# Designing a nanobody against a bacterial DUF2283 protein

The target is a bacterial protein containing a DUF2283 domain. Its binding site spans several strands, neighbouring loops and the edge of a helix, mixing hydrophobic and charged side chains.

Target sequence: MVNNKIYLKVSEDDPDVAYLYLPGHPGERKENIIKAQIRLYDIIKNYKGPDIYLDIDQKDNVIGIEILG

Starting nanobody: QVQLQESGGGLVQAGGSLRLSCAASGRTFSILTMGWFRQAPGTEREFVAAIKVRIGIIYYADSVKGRFTISIDKAKNTVYLQMNSLKPEDTAVYYCAALVGYEGTISEWYWGQGTQVTVSS

All structures and outcomes here come from computer prediction, and real binding may differ. Numbering runs sequentially along each chain, without an antibody scheme. Swapped residues always belong to the binder, and the partners they touch belong to the target. Each round is compared with the reference, the best design so far.

## Round 1

Leu32 in CDR1 packs against Gln37 and Tyr53. Arg54 in CDR2 salt-bridges Asp14 and touches Val17 and Leu68. Ser107 in CDR3 pairs backbones with Gln37. Which way do Leu32 to Asn, Arg54 to His and Ser107 to Thr shift predicted affinity?

Upward, and this becomes the reference. Asn32 hydrogen-bonds to Gln37 while still touching Tyr53, His54 keeps only Leu68, and Thr107 preserves the pairing. The new bond may help, though the swaps are not separated here.

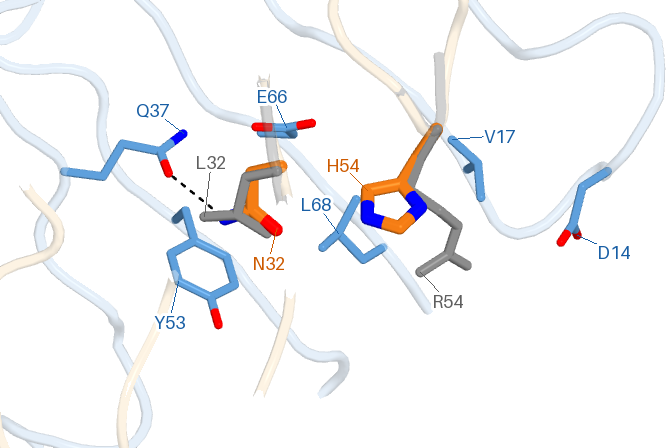
Arg54 to His and Leu32 to Asn near target Asp14, Gln37, Tyr53 and Leu68, with old side chains gray, new ones orange and target residues blue. The close-ups each come from a single predicted structure, whose polar contacts are dashed; the text follows the consensus of the predictions, so the two can differ.

## Round 2

Asn32 bonds to Gln37, Lys52 in CDR2 salt-bridges Asp55 and Glu66, and Trp109 in CDR3 bonds to Ile34's backbone. Do Asn32 to Met, Lys52 to Asp and Trp109 to Leu impair predicted binding?

Yes, severely, and no reliable complex emerges. Placing an acid beside two target acids is a plausible cause, as is losing the hydrogen bonds.

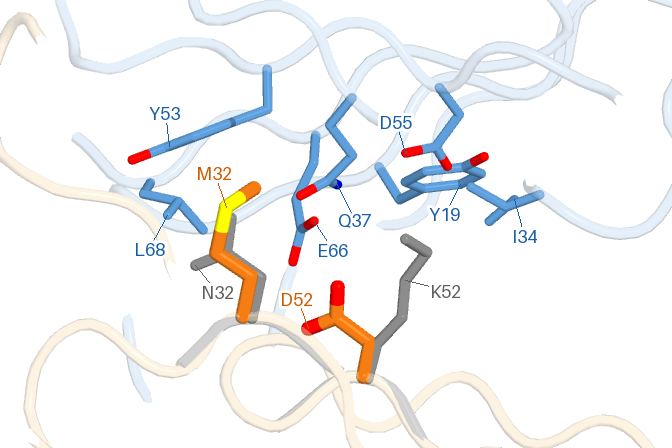
Lys52 to Asp and Asn32 to Met, overlaid on the earlier pose near target Gln37, Asp55 and Glu66.

## Round 3

Ile55 in CDR2 nestles among Lys9, Ser11, Val17, Ala18 and Tyr19. Tyr59 touches His25, and Gly104's backbone bonds to Asp42. Do Ile55 to Phe, Tyr59 to Asp and Gly104 to Ala enhance modelled binding?

No, they greatly reduce it, leaving the binder's placement uncertain. Phenylalanine may crowd the patch, but any of the swaps could be responsible.

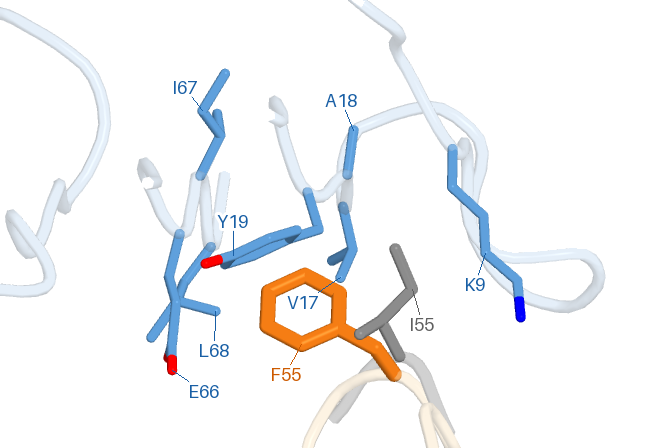
Ile55 to Phe near target Lys9, Val17, Ala18 and Tyr19.

## Round 4

Asn32 and CDR3's Leu99 both contact Gln37, while Ile55 occupies the Val17 patch. Are Asn32 to Gly, Ile55 to Phe and Leu99 to Val expected to be enhancing, neutral or detrimental?

Strongly detrimental, with no dependable pose. Phe55 is again suspect, although shortening both side chains around Gln37 could also matter.

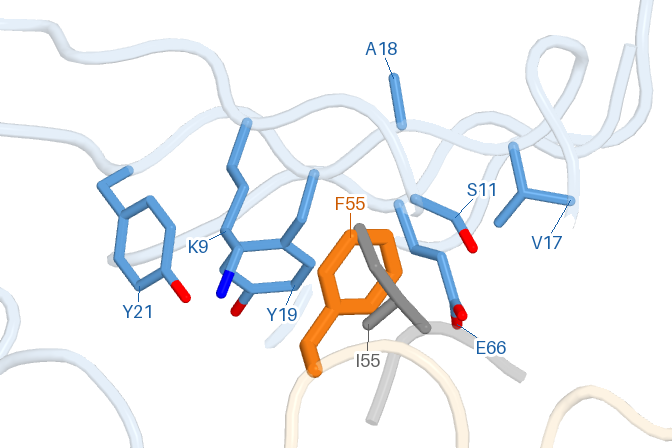
Ile55 to Phe near target Ser11, Val17 and Tyr19.

## Round 5

Lys52 pairs with Asp55 and Glu66, Ile55 packs around Val17, and Gly104 bonds to Asp42. Where do Lys52 to Gln, Ile55 to Leu and Gly104 to Leu move predicted affinity?

Sharply downward, and the docking is unresolved. Glutamine cannot form salt bridges, and leucine may not suit the backbone shape that glycine allows.

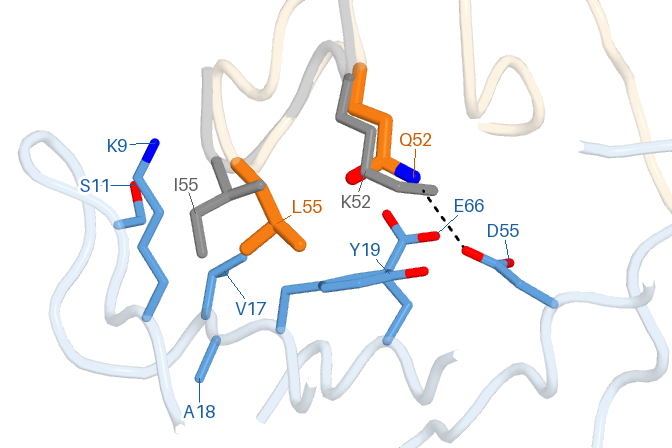
Ile55 to Leu and Lys52 to Gln near target Val17, Tyr19, Asp55 and Glu66.

## Round 6

Lys52 meets the acidic pair, Ile55 lies between Lys9 and Tyr19, and Leu99 touches Gln37. Do Lys52 to Arg, Ile55 to Leu and Leu99 to Met weaken computed binding?

Yes. Arg52 keeps both salt bridges and bonds to Tyr19, Leu55 loses Lys9, and Met99 shifts to Ile34 and Ala36. The binder also loses packing on Tyr21 and His25, so the bulkier arginine may displace CDR2.

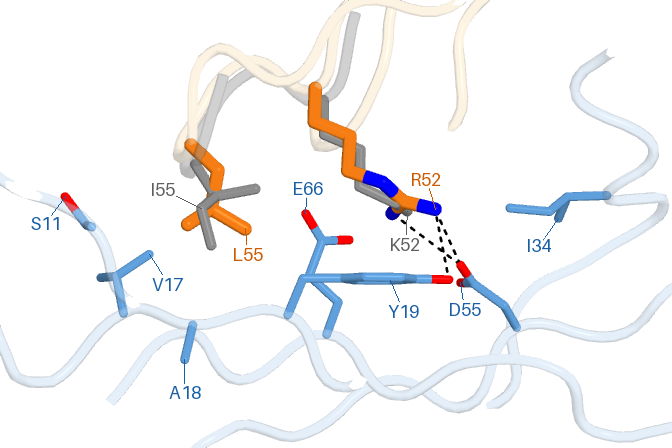
Ile55 to Leu and Lys52 to Arg near target Val17, Tyr19, Asp55 and Glu66.

## Round 7

Asn32 bonds to Gln37, Ile106 in CDR3 touches Ala36, and Thr107 pairs backbones with Gln37. Do Asn32 to Leu, Ile106 to Val and Thr107 to Ser strengthen predicted binding?

No, they reduce it. Val106 moves to Ile38 and Ser107 adds a bond to Gln37's backbone, but Leu32 only packs. Losing asparagine's hydrogen bond may outweigh the gain.

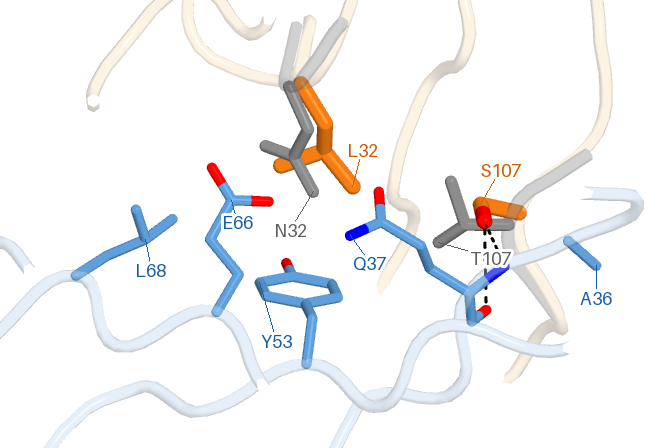
Thr107 to Ser and Asn32 to Leu near target Ala36, Gln37 and Tyr53.

## Round 8

Asn32 engages Gln37, Lys52 the acidic pair, and Tyr59 His25. Is the computed effect of Asn32 to Leu, Lys52 to Asn and Tyr59 to Phe enhancing, neutral or detrimental?

Heavily detrimental, without a trustworthy pose. Every variant lacking positive charge at binder position 52 has fared this way, suggesting that the salt bridges matter.

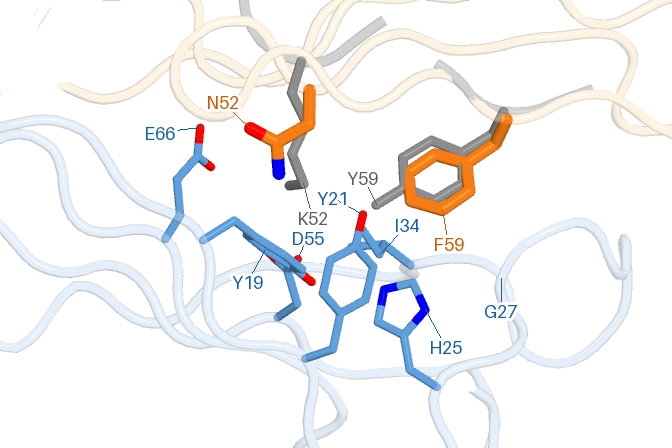
Tyr59 to Phe and Lys52 to Asn, overlaid on the earlier pose near target His25, Asp55 and Glu66.

## Round 9

Ser30 in CDR1 grazes Tyr53 and Leu68, Ile55 covers the Val17 patch, and Thr107 pairs with Gln37. Which way do Ser30 to Glu, Ile55 to Leu and Thr107 to Leu push expected affinity?

Neither way appreciably, so the reference stays. Glu30 has no steady partner, Leu55 keeps most of its patch, and Leu107 retains the pairing and reaches Tyr53. Added packing may offset losses, including the binder's Asn32 bond to Gln37.

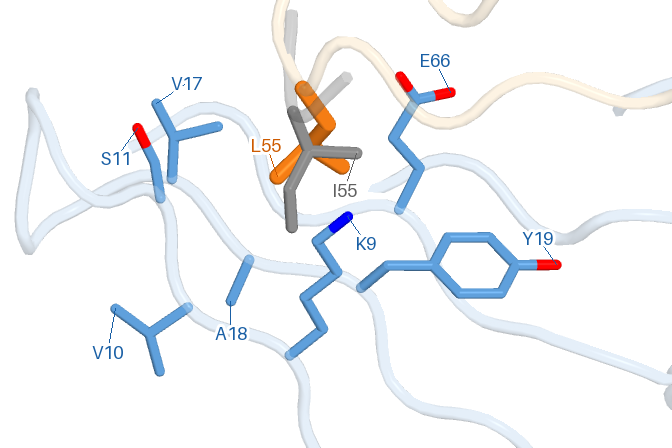
Ile55 to Leu near target Lys9, Ser11, Val17 and Tyr19.

## Round 10

Thr33 in CDR1 has no steady partner, Leu99 touches Gln37, and Glu103 in CDR3 brushes Asp42. Do Thr33 to Asp, Leu99 to Met and Glu103 to Pro impair modelled binding?

No, they improve it, and all three carry forward in the new reference. Asp33 bonds to Gln37 despite sitting near the like-charged Glu66. Met99 spreads along Ile34 to Gln37, and Pro103 removes a negative charge near Asp42. Each could contribute.

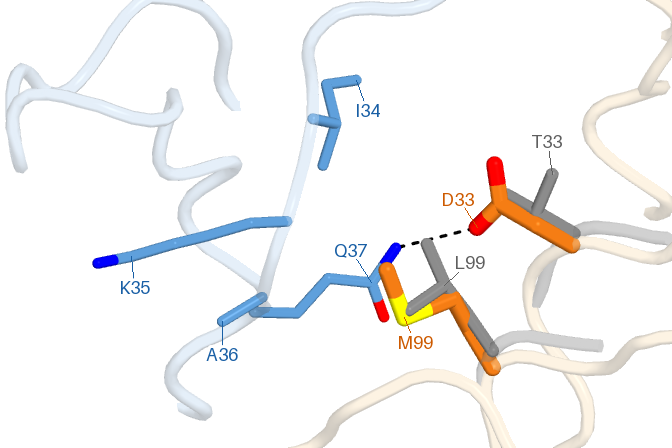
Leu99 to Met and Thr33 to Asp near target Ile34, Lys35, Ala36 and Gln37.

## Round 11

Asn32 bonds to Gln37, Ile58 in CDR2 pairs backbones with Arg29, and Met99 lines Ile34 to Gln37. Do Asn32 to Leu, Ile58 to Thr and Met99 to Leu enhance predicted binding?

No, it falls steeply, and the pose becomes uncertain. Both leucines occur in the starting design, so the earlier contacts do not readily explain a drop this large.

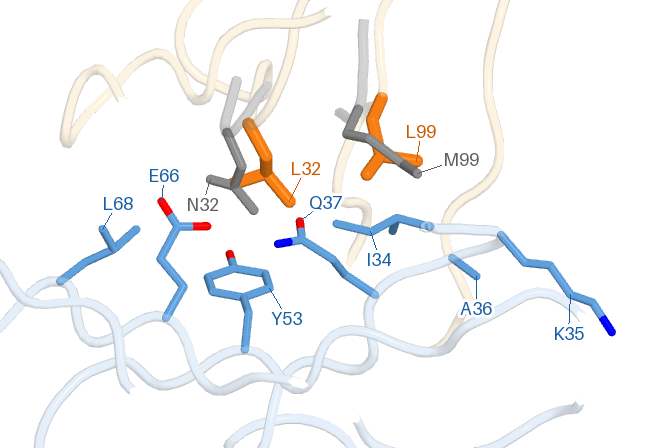
Asn32 to Leu and Met99 to Leu near target Ile34, Ala36, Gln37 and Tyr53.

## Round 12

Ala50 in CDR2 skims the target's Asn32, and Lys52 holds the acidic pair. Tyr59 now bonds to His25 and touches Lys30 and the target's Asn32. Should Ala50 to Gly, Lys52 to Arg and Tyr59 to Trp be classed as enhancing, neutral or detrimental in the prediction?

Detrimental. Gly50 has no steady contact, Arg52 keeps its bridges but approaches the positive Arg29, and Trp59 moves to Glu28 and Arg29. The larger side chains may disturb the fit, since the binder's Asp33 also loses its bond.

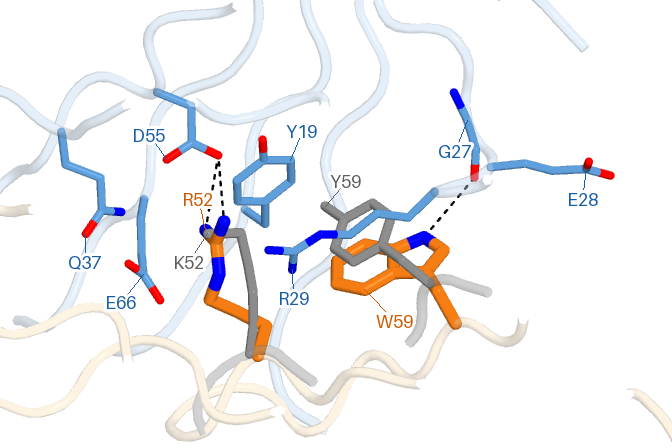
Lys52 to Arg and Tyr59 to Trp near target Glu28, Arg29, Asp55 and Glu66.

## Round 13

The binder's Asn32 bonds to Gln37 and packs against Tyr53. In which direction does Asn32 to Leu alone shift predicted affinity?

Downward. Leucine touches both partners but cannot form the hydrogen bond, and the binder's Met99 and Trp109 lose hold of Ile34. This isolated swap supports a preference for asparagine, probably through its amide.

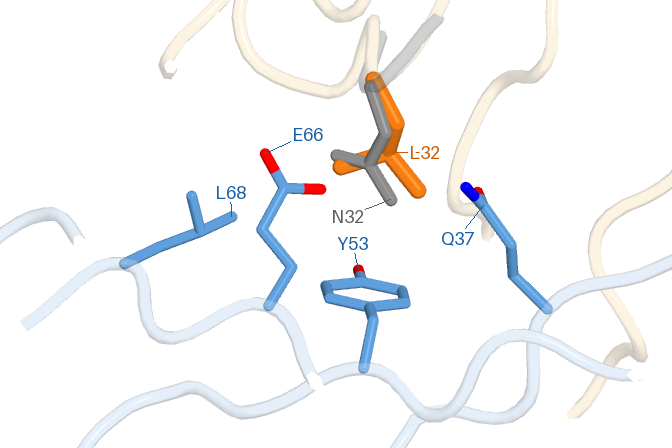
Asn32 to Leu near target Gln37 and Tyr53.

## Round 14

Asn32, Tyr59 and Trp109 hydrogen-bond to Gln37, His25 and Ile34's backbone, respectively. Do Asn32 to Ser, Tyr59 to Arg and Trp109 to Phe harm expected binding?

Yes, badly, and no convincing arrangement remains. Serine may fall short, arginine enters a loop bearing positive charges, and phenylalanine lacks tryptophan's donor. Their effects cannot be separated.

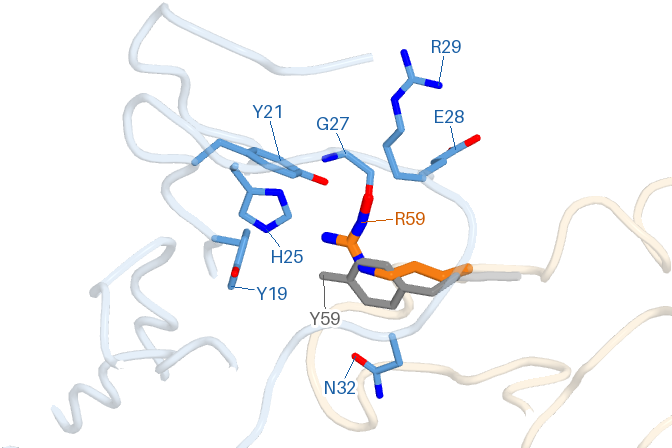
Tyr59 to Arg near target His25, Glu28 and Arg29.

## Round 15

Ala50 lightly contacts the target's Asn32, Tyr59 sits against the His25 loop, and Trp109 bonds to Ile34. Do Ala50 to Thr, Tyr59 to Asp and Trp109 to Ser improve computed binding?

No, they reduce it greatly, with the pose again in doubt. Losing both aromatic side chains and their hydrogen bonds is a likely reason.

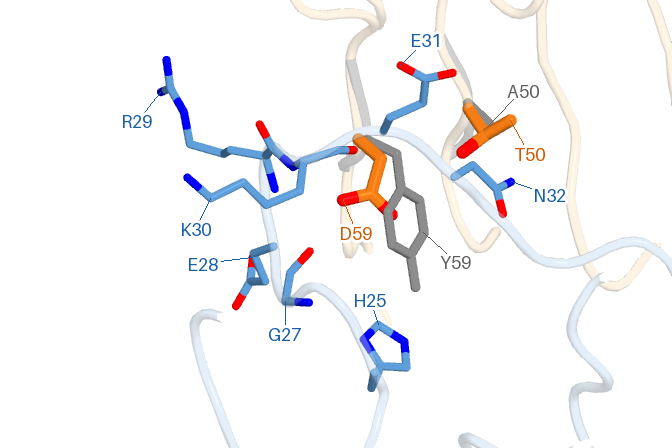
Tyr59 to Asp and Ala50 to Thr, overlaid on the earlier pose near target His25, Lys30 and Asn32.

## Round 16

Pro103 makes only glancing contact with Asp42. Is Pro103 to Phe predicted to be enhancing, neutral or detrimental?

Strongly detrimental. Phe103 packs against Arg39 and its backbone bonds to Asp42, yet distant contacts with target Arg29, Lys30 and Asn32 disappear. The ring may tilt the binder, trading a broad fit for a local gain.

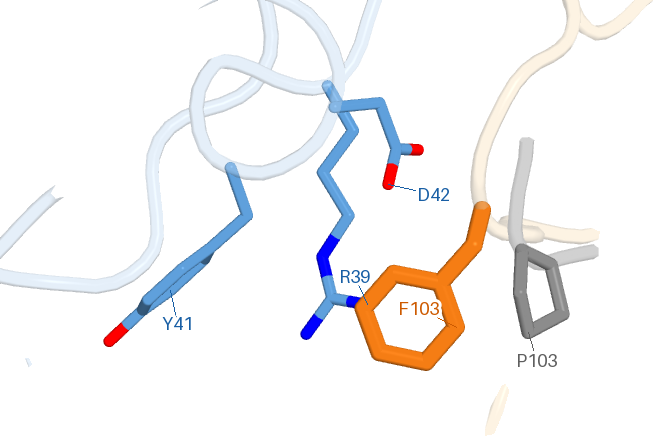
Pro103 to Phe near target Arg39, Tyr41 and Asp42.

## Round 17

Gly101 in CDR3 just brushes Tyr53. Which way does Gly101 to Pro move modelled affinity?

Upward, making this the reference. Pro101 packs against Tyr53, although the binder's Met99 loses Ile34 and Lys35. Proline probably helps by covering the aromatic ring and stiffening the loop.

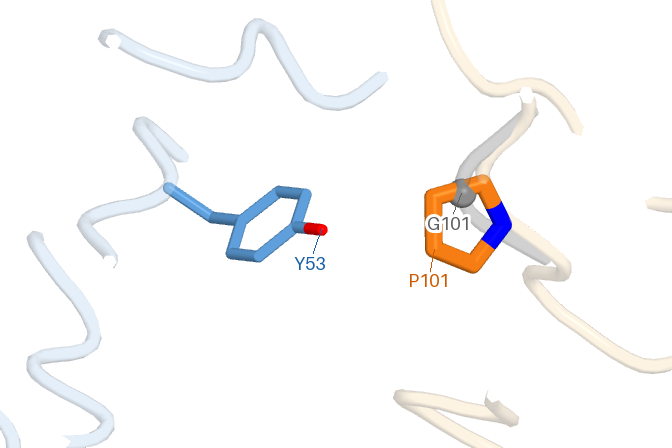
Gly101 to Pro beside target Tyr53.

## What this target wants

The best design combines the swaps from rounds 1, 10 and 17. It is predicted to bind far better than the start, with a confidently modelled interface.

Final nanobody: QVQLQESGGGLVQAGGSLRLSCAASGRTFSINDMGWFRQAPGTEREFVAAIKVHIGIIYYADSVKGRFTISIDKAKNTVYLQMNSLKPEDTAVYYCAAMVPYPGTITEWYWGQGTQVTVSS

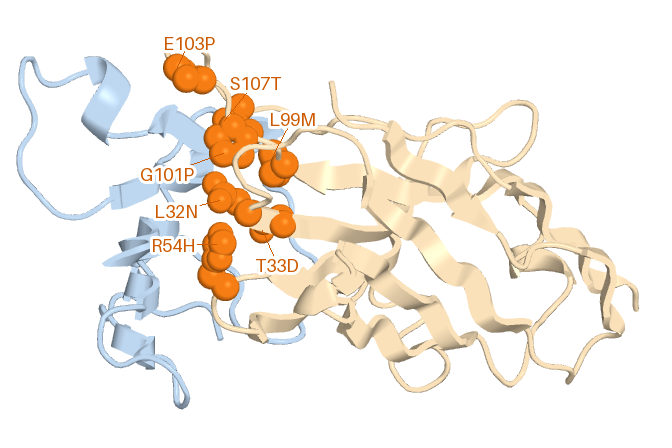
The final complex, with the target pale blue, the binder pale orange and side chains differing from the start as orange spheres.

The clearest evidence comes from single swaps: the predictions favor binder Asn32 bonding to target Gln37, Pro101 against Tyr53, and proline over phenylalanine at binder position 103.

Combined swaps suggest the rest. The predictions favor binder Lys52 between target Asp55 and Glu66, an aliphatic residue at binder position 55 on the Val17 patch, and Tyr59 against the His25 loop. The binder's Asp33 and Met99 surround target Gln37, Trp109 bonds to Ile34, and Gly104 bonds to Asp42. Binder position 107 pairs through its backbone and appears more tolerant.

They argue against removing the charge at binder position 52 or enlarging it to arginine, putting phenylalanine at 55, replacing Tyr59, Gly104 or Trp109, and adding bulk that gains a local contact at the expense of the wider interface.